# Designing an antibody Fv against GroES

How does a binder grip a surface made largely of charged side chains? The site considered here, on the bacterial co-chaperonin GroES, mixes glutamates and lysines with small alanines and few large hydrophobic groups. Burying a charge costs hydration energy, which well-placed partners must repay.

Target sequence: MSLNIKPLGDRVVVEAAAAEEKTASGIIIPDTAKEKPQVGTIVAVGPGRAADTGTVIAPTVKVGDKVLYGKYAGTETSYEGKEYLIMRESDIYAVL

Starting Fv: VH: QVQLQQSGPGLVKPSGTLSLTCAVSGASISSNNVYSWVRQSPGRGLEWIGGIYHNGNSNYSPSLKSRVTMSVDQPKNQFSLHLTSVTAADTAVYYCARSTPLSAYWGQGTLVTVSS VL: DIQLTQSPSSLSVSVGDRVTITCRASQAIGDDLAWYQQKPGKAPKLLLYAADRLQSGVPSRFSGSGSGTDFTLTISSLQPEDFATYYCQHGLHKQFFGGGTKVEIK

Modelled complex:
Amino acid sequence: MSLNIKPLGDRVVVEAAAAEEKTASGIIIPDTAKEKPQVGTIVAVGPGRAADTGTVIAPTVKVGDKVLYGKYAGTETSYEGKEYLIMRESDIYAVL
Amino acid sequence: QVQLQQSGPGLVKPSGTLSLTCAVSGASISSNNVYSWVRQSPGRGLEWIGGIYHNGNSNYSPSLKSRVTMSVDQPKNQFSLHLTSVTAADTAVYYCARSTPLSAYWGQGTLVTVSS
Amino acid sequence: DIQLTQSPSSLSVSVGDRVTITCRASQAIGDDLAWYQQKPGKAPKLLLYAADRLQSGVPSRFSGSGSGTDFTLTISSLQPEDFATYYCQHGLHKQFFGGGTKVEIK
């Protein structure tokens, strides 16, 4: 995917996966399920956070990674008719 | 600027089928949203009818499930509601909506009256 | 299924009043609760999500609190444009609405 958004610092751009309504068994998981993370794909990555020493701490995620992130993480933004989430790397729970 | 524009007849005969369409502009129908219909009558407040995803998978309110179908037309960027066997109890303002965990956009509403 | 019970069903208030509206869920729903404002003839407008997070463009006089089963919407100093009906709502994939609270002048 080619994307012209260049996040700054420790920010990343995520494309959310399809909204899931079923588990592997085909049963719909209730919205009451506690702390359900979301799945998405990294589509852009910032240069990294500047440390106190001036050294840039590179991000641990890369474009193409599938990630888990918090249900309410990030800020929704539109770019060229497509919607993305911009979040900090600390909002990413795991790489899958 | 995501906008939802509703269309469809405002008068339906009893036993007939209520059919409404919601056109999405400012964004494509996408896999990260739920596309829903909600209705409102004075005696019932806001009542969720159901939701559909970009791939056609759907969830319907249990009380309406036997009479409701929804569809999505990705090329036309539209989704639709069909409610069969209507009675006067189905008279309401019908809203379409587009939701994520962070946001919701609503159509303008369509008053549908079920009357001979 | 989850039932959301709002109280009060209506209230009469003056500009400048502090308004408190409650929503009780029939079972624990974490923080998955939204608040909507609806004016006559208009679609509902999302005010808050995740119990206490303000939607962009919503004035800071609106605030939310609660988790589990008991939730509150507060308007710290009511303005003339705040006379409306307020709904709580739970869920994304299956949605549940409270019965509404009508906030009226006087």
């Amino acid at each position: 995917m080619s994307l012209n958004i260049k996040p700054l610092g420790d920010r990343v751009v995520v494309e959310a996966a399809a909204a899931e309504e079923k588990t592997a068994s085909g049963i719909i998981i209730p919205d009451t399920a506690k702390e359900k993370p979301q799945v998405g794909t990294i589509v852009a990555v910032g240069p990294g956070r500047a440390a106190d020493t001036g050294t840039v701490i590179a991000p641990t995620v890369k474009v193409g990674d599938k990630v888990l992130y918090g249900k309410y993480a990030g800020t929704e933004t539109s770019y060229e008719g497509k919607e993305y989430l911009i979040m900090r790397e600390s909002d990413i729970y795991a790489v899958l | 600027q995501v906008q939802l524009q509703q269309s469809g007849p405002g008068l339906v005969k009893p036993s007939g089928t209520l059919s409404l369409t919601c056109a999405v502009s400012g964004a494509s129908i996408s896999s990260n949203n739920v596309y829903s219909w909600v209705r409102q009558s004075p005696g019932r407040g806001l009542e969720w009818i159901g939701g559909i995803y970009h791939n056609g998978n759907s969830n319907y309110s249990p009380s309406l499930k036997s009479r409701v179908t929804m569809s999505v037309d990705q090329p036309k960027n539209q989704f639709s509601l069909h409610l069969t066997s209507v009675t006067a109890a189905d008279t309401a303002v019908y809203y379409c909506a587009r939701s994520t965990p962070l946001s919701a956009y609503w159509g303008q509403g369509t008053l549908v009256t079920v009357s001979s | 299924d989850i039932q959301l019970t709002q109280s009060p069903s209506s209230l009469s208030v003056s500009v400048g009043d502090r308004v408190t509206i409650t929503c009780r869920a029939s079972q624990a729903i974490g923080d998955d609760l939204a608040w909507y404002q609806q004016k006559p003839g208009k679609a509902p407008k999302l005010l808050l999500y995740a119990a206490d997070r303000l939607q962009s463009g919503v004035p800071s006089r609106f605030s939310g609190s609660g988790s589990g089963t008991d939730f509150t919407l507060t308007i710290s100093s009511l303005q003339p444009e705040d006379f409306a009906t307020y709904y709580c709502q739970h869920g994304l994939h299956k949605q549940f609405f409270g019965g509404g609270t009508k906030v009226e002048i006087k």

All structures and binding outcomes here are computed predictions, untested by experiment. H: and L: mark the binder's heavy and light chains, and unprefixed residues belong to GroES. Numbering is sequential along each chain. Each variant is compared with the baseline, the best design so far. The first baseline is the starting Fv, which has no reliably modelled binding position.

1. H:S31P, in CDR-H1, leaves the ranking about level. The proline lies against A18 and forms a backbone hydrogen bond with A19, but these contacts bring no clear advantage, and the baseline stands.

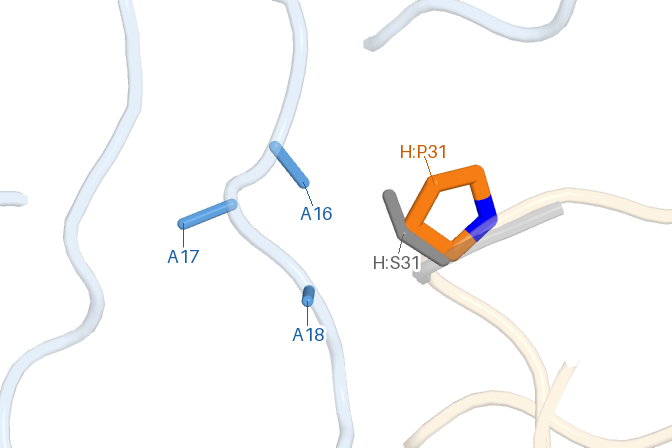
H:S31P near A16, A17 and A18, with the old side chain gray, the new one orange and target residues blue. These views use one predicted model apiece and draw its polar contacts as dashes; only those that persist from model to model count as bonds in the text.

2. H:S31F ranks worse. Neither the small serine nor the bulky phenylalanine yields a dependable complex, so contacts cannot explain the difference.

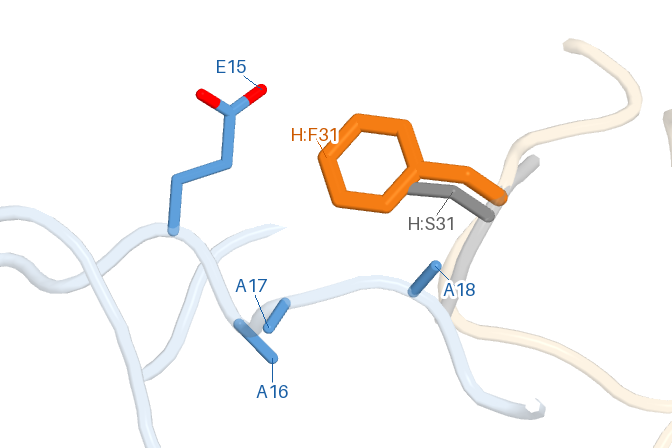
H:S31F near E15, A16, A17 and A18.

3. H:Y53I and H:N57V in CDR-H2, H:S103T in CDR-H3 and L:L92Y in CDR-L3 together give a predicted loss. The CDR-H2 replacements remove hydrogen-bonding groups, but with docking still uncertain, no replacement can be blamed.

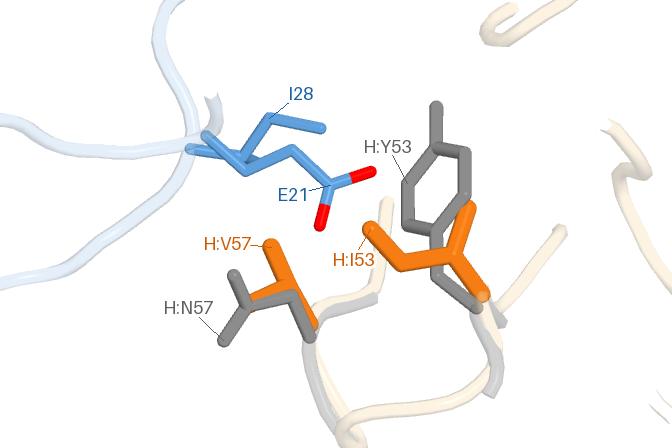
H:Y53I and H:N57V near E21 and I28, with the old binder laid onto the new pose.

4. L:A50W, in CDR-L2, is expected to make a weaker binder. The large indole fails to settle the Fv on the target, leaving no trustworthy contacts to interpret.

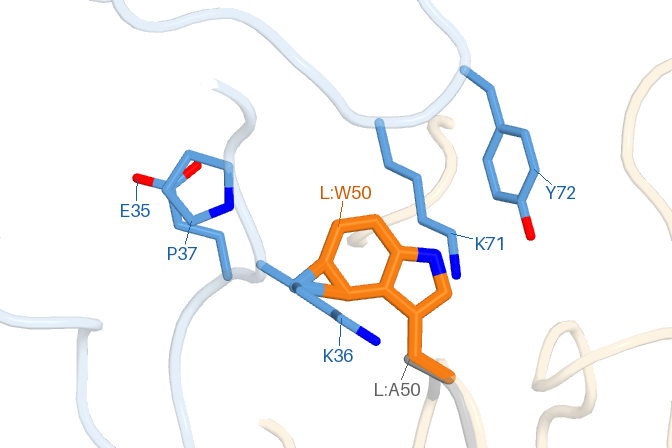
L:A50W near E35, K36, K71 and Y72, with the old binder laid onto the new pose.

5. With H:N55S, in CDR-H2, predicted affinity rises sharply. A well-defined complex emerges, in which the serine hydrogen-bonds to E20. Its short hydroxyl side chain may meet that carboxylate at a better distance than the asparagine amide could. This variant becomes the baseline.

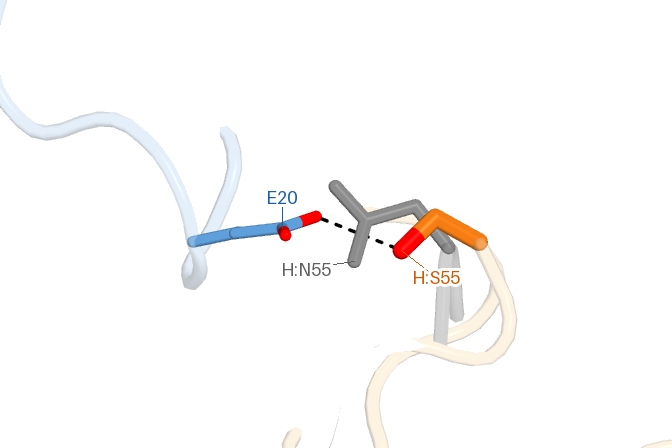
H:N55S beside E20.

6. H:T100S, in CDR-H3, weakens the modelled interaction. Serine keeps the hydrogen bond to E76 but, lacking threonine's methyl group, no longer packs against it. Elsewhere, L:R53 loses its salt bridge with E35. L:H90 gains contact with target D31, but L:D32 also approaches that like charge. The cost may therefore lie in how the whole Fv sits. Threonine stays.

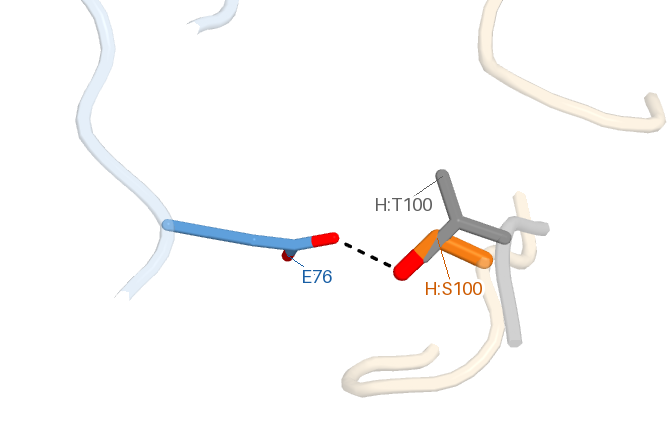
H:T100S beside E76.

7. Combining H:S31Y, H:Y53N, L:D32W and L:R53Y brings a large predicted loss, and the docking becomes unreliable again. In the baseline, H:S31 lies against A18 and bonds to the A19 backbone, while H:Y53 covers A19 and E20. L:D32 of CDR-L1 pairs with K71, and L:R53 of CDR-L2 pairs with E35 and holds Y72. Removing complementary charges plausibly hurts, though the individual effects cannot be separated.

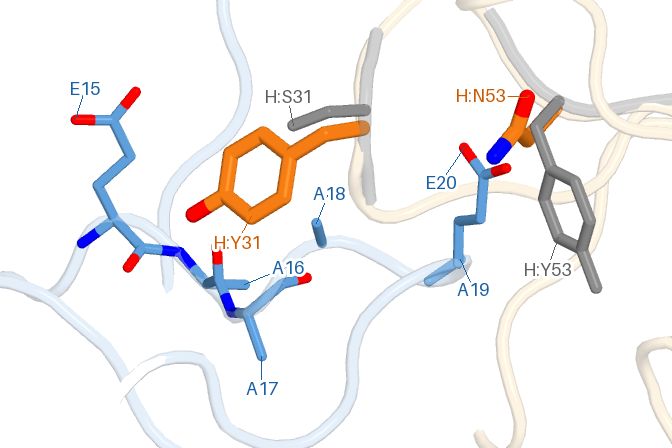
H:S31Y and H:Y53N near A18, A19 and E20, with the variant laid onto the earlier pose.

8. With H:N32Y and H:N33F in CDR-H1, plus H:N57R and L:L92D, the modelled interaction gets stronger. H:Y32 keeps the contact with A16, extends over E76 and E83, and hydrogen-bonds to E76. H:F33 trades a hydrogen bond to E83 for packing. Aromatic rings can cover a glutamate's methylene groups while leaving its charged tip available. L:D92 forms a salt bridge with K71 where leucine had no lasting contact, whereas H:R57 only grazes E20, which asparagine had hydrogen-bonded.

L:D32 also gains a hydrogen bond to Y72, while the H:R98 salt bridge with E83, the H:S28 backbone bond with G81 and the packing of L:R53 on Y72 disappear. The credit belongs to the set, and all four replacements enter the baseline.

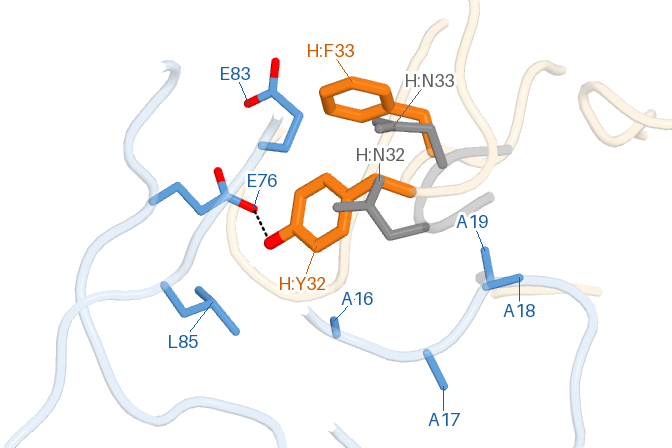
H:N32Y and H:N33F near A16, E76, E83 and L85.

9. H:S30V in CDR-H1, with H:T100L, H:L102Y and H:S103Q in CDR-H3, ranks far worse. H:V30 packs more closely on E83, but H:L100 leaves E76 for A19, H:Y102 retains only Y72, and H:Q103 has no stable partner. H:Y32 loses E76 too. Although H:R98 and H:F33 now reach that glutamate, they apparently cannot substitute for the hydroxyl groups that surrounded it.

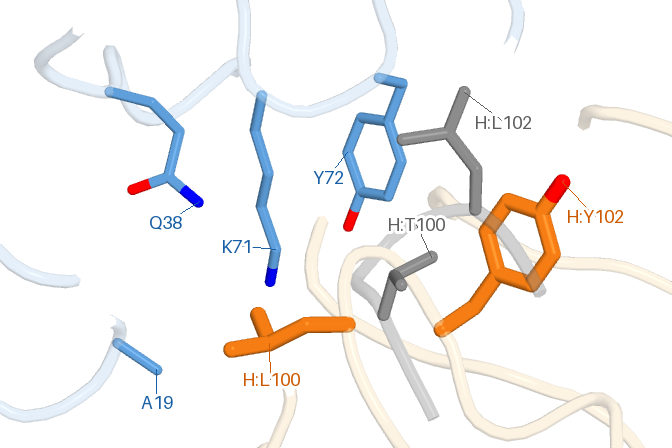
H:L102Y and H:T100L near A19, K71 and Y72, with the old binder laid onto the new pose.

10. H:T100S, made on the present baseline, gives a predicted gain and is carried forward. As in variant 6, the hydrogen bond to E76 survives and the packing goes. This time, L:D31 gains a hydrogen bond to the E35 backbone. Perhaps the methyl group is dispensable now that H:Y32 also covers E76. The same replacement can have opposite effects in different backgrounds.

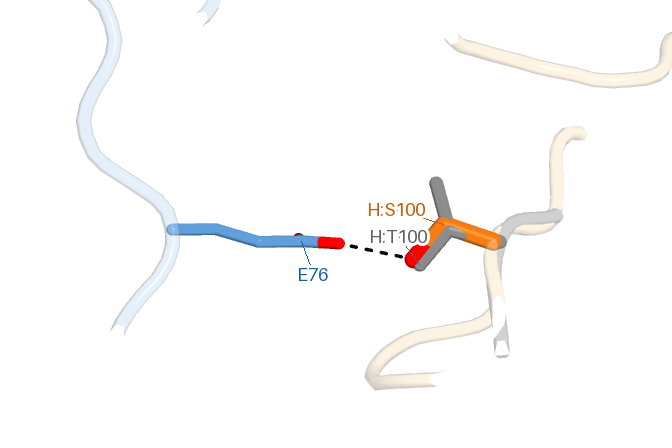
H:T100S beside E76.

11. Predicted affinity falls with H:Y53R. The arginine forms a salt bridge with E20, but the tyrosine's packing on A19 and E20 is gone. H:R57, which pairs with E20 in the current baseline, loses that partner, and L:G30 loses its backbone bond with target D31. The new charge seems merely to displace an existing one.

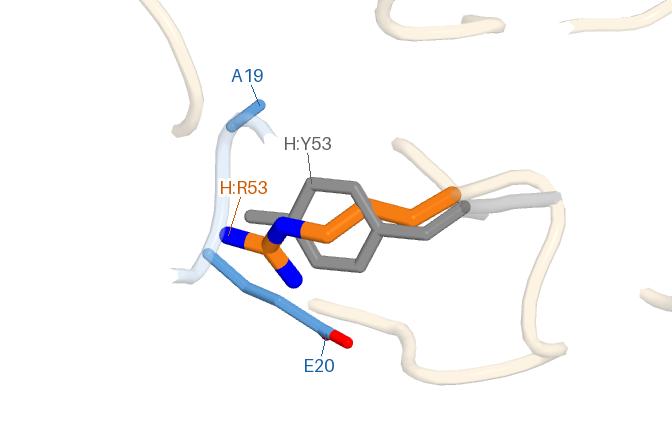
H:Y53R beside A19 and E20.

12. H:F33A is expected to be a much weaker binder. Phenylalanine rests on E83, whereas alanine only brushes A19. H:R98 regains E83, H:S28 regains G81 and H:Y32 reaches L85, while L:D31 releases the E35 backbone. This single replacement suggests that the ring matters more than the recovered contacts.

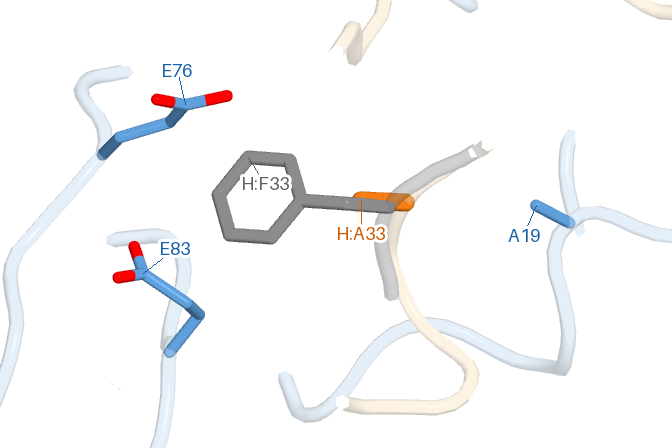
H:F33A near A19, E76 and E83.

13. H:F33K also ranks far worse. Lysine might seem a natural partner for E83, yet no dependable complex remains. Together with the alanine result, this suggests that the position needs the ring's bulk and shape, which a flexible cation cannot supply.

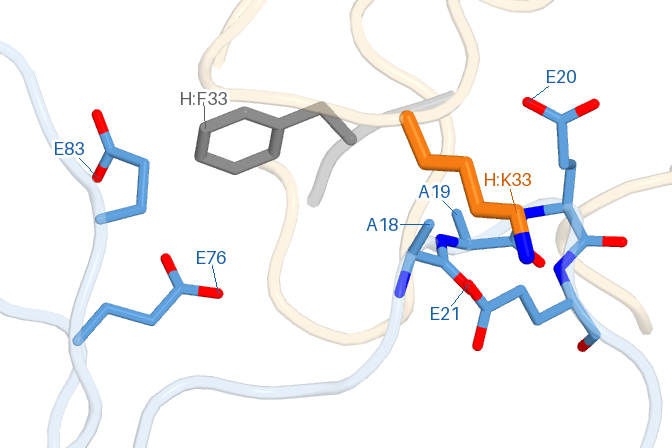
H:F33K near E20, E76 and E83, with the variant laid onto the earlier pose.

14. H:Y32W produces a predicted loss. Tryptophan keeps tyrosine's packing on A16, E76 and E83 and the hydrogen bond to E76, and adds L85. However, L:D31 and L:R53 both lose hold of E35. The larger ring may shift the Fv enough to loosen the light chain.

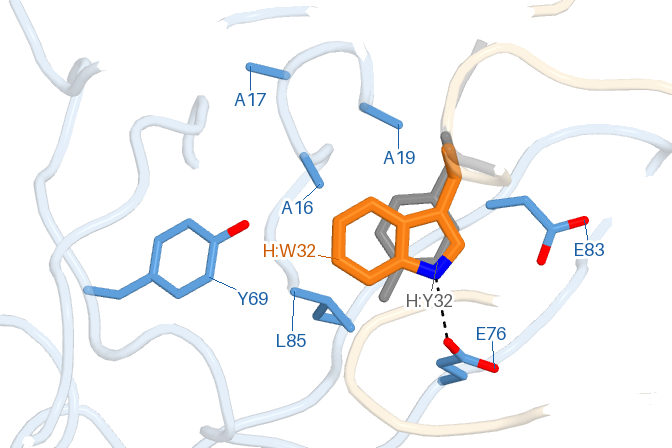
H:Y32W near A16, E76, E83 and L85.

15. Under H:Y32N, H:S100T, H:A104D and L:D31R, the modelled interaction gets weaker. H:N32 touches only E83, although H:T100 restores packing on E76. Position H:104 in CDR-H3 makes no lasting contact either way. L:R31 gives up K34 and the E35 backbone and scarcely reaches Y72. L:D32 gains packing on Y72, but L:G30 loses target D31. Either the smaller H:32 side chain or the charge reversal near K34 could contribute.

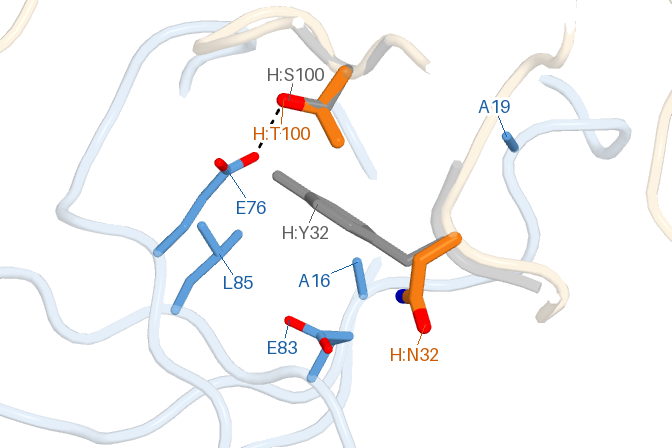
H:Y32N and H:S100T near A16, E76 and E83.

16. Predicted affinity drops steeply with H:S103T, L:G30Y, L:D31N and L:R53K. H:T103 preserves the hydrogen bond to E76, so suspicion falls on the light chain. L:Y30 trades glycine's backbone bond with target D31 for packing on K34 and K36. L:N31 bonds to the K34 backbone and touches Y72, but releases E35. L:K53 loses arginine's links to E35 and the Y72 backbone, suggesting that charge alone cannot replace the branched guanidinium group.

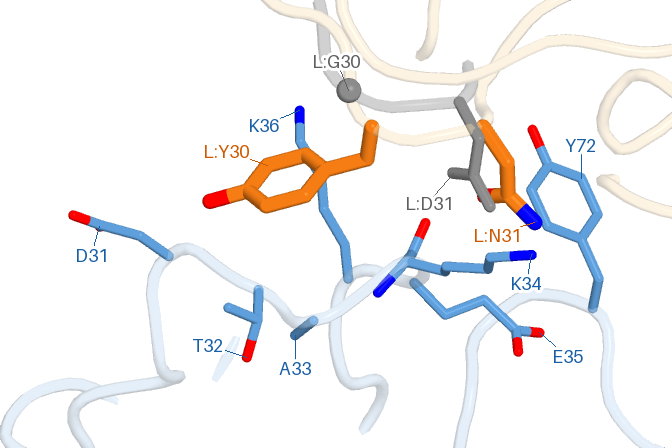
L:G30Y and L:D31N near target D31, K34, E35, K36 and Y72.

17. H:Y32R, H:S103G, L:G30E and L:D32E together rank far worse. H:R32 keeps A16 and E83, bonding to the latter's backbone, but both it and H:G103 lose E76. L:E30 leaves target D31 and barely meets K36. L:E32 retains salt bridges with K36 and K71 but loses the K71 packing and the Y72 hydrogen bond. L:D31 and L:D92 lose their partners too. Added heavy-chain contacts at G81 and E83 evidently do not offset this widespread disruption.

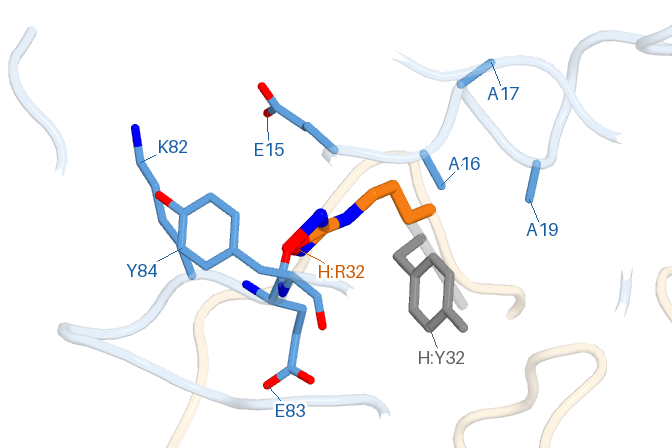
H:Y32R near A16, A19, K82 and E83.

The best design is variant 10, carrying H:N32Y, H:N33F, H:N55S, H:N57R, H:T100S and L:L92D. It ranks far better than the start and has a confidently modelled interface.

Final Fv: VH: QVQLQQSGPGLVKPSGTLSLTCAVSGASISSYFVYSWVRQSPGRGLEWIGGIYHSGRSNYSPSLKSRVTMSVDQPKNQFSLHLTSVTAADTAVYYCARSSPLSAYWGQGTLVTVSS VL: DIQLTQSPSSLSVSVGDRVTITCRASQAIGDDLAWYQQKPGKAPKLLLYAADRLQSGVPSRFSGSGSGTDFTLTISSLQPEDFATYYCQHGDHKQFFGGGTKVEIK

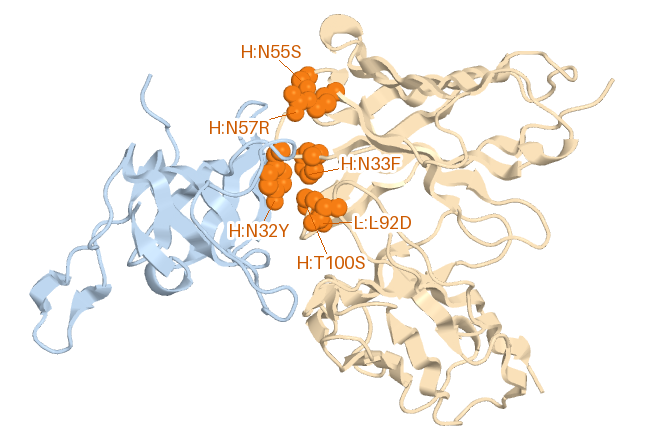
The final complex, with GroES pale blue, the binder pale orange and side chains that differ from the start as orange spheres.

For the heavy chain, the predictions favor aromatic cover and compact hydrogen-bond donors around the glutamates. H:Y32 and H:F33 cover E83, while the hydroxyls of H:Y32, H:S100 and H:S103 surround E76. H:Y53, H:S55 and H:R57 meet E20 with a ring, a hydroxyl and a positive charge, beside the H:S31 backbone bond to A19. H:P101 and H:L102 join L:Y49 and L:A50 in packing around Y72.

For the light chain, they favor matched charges and backbone bonds, though this evidence comes mainly from combined replacements. L:D32 pairs with K36 and K71, L:D92 with K71, and L:R53 with E35, while L:G30 and L:D31 follow the backbone of the target's D31–E35 loop. The predictions argue against trading the heavy-chain rings for cations, shrinking H:F33, enlarging H:Y32, stripping hydroxyls from around E76, or adding contacts in one place at the expense of the light chain's hold on E35.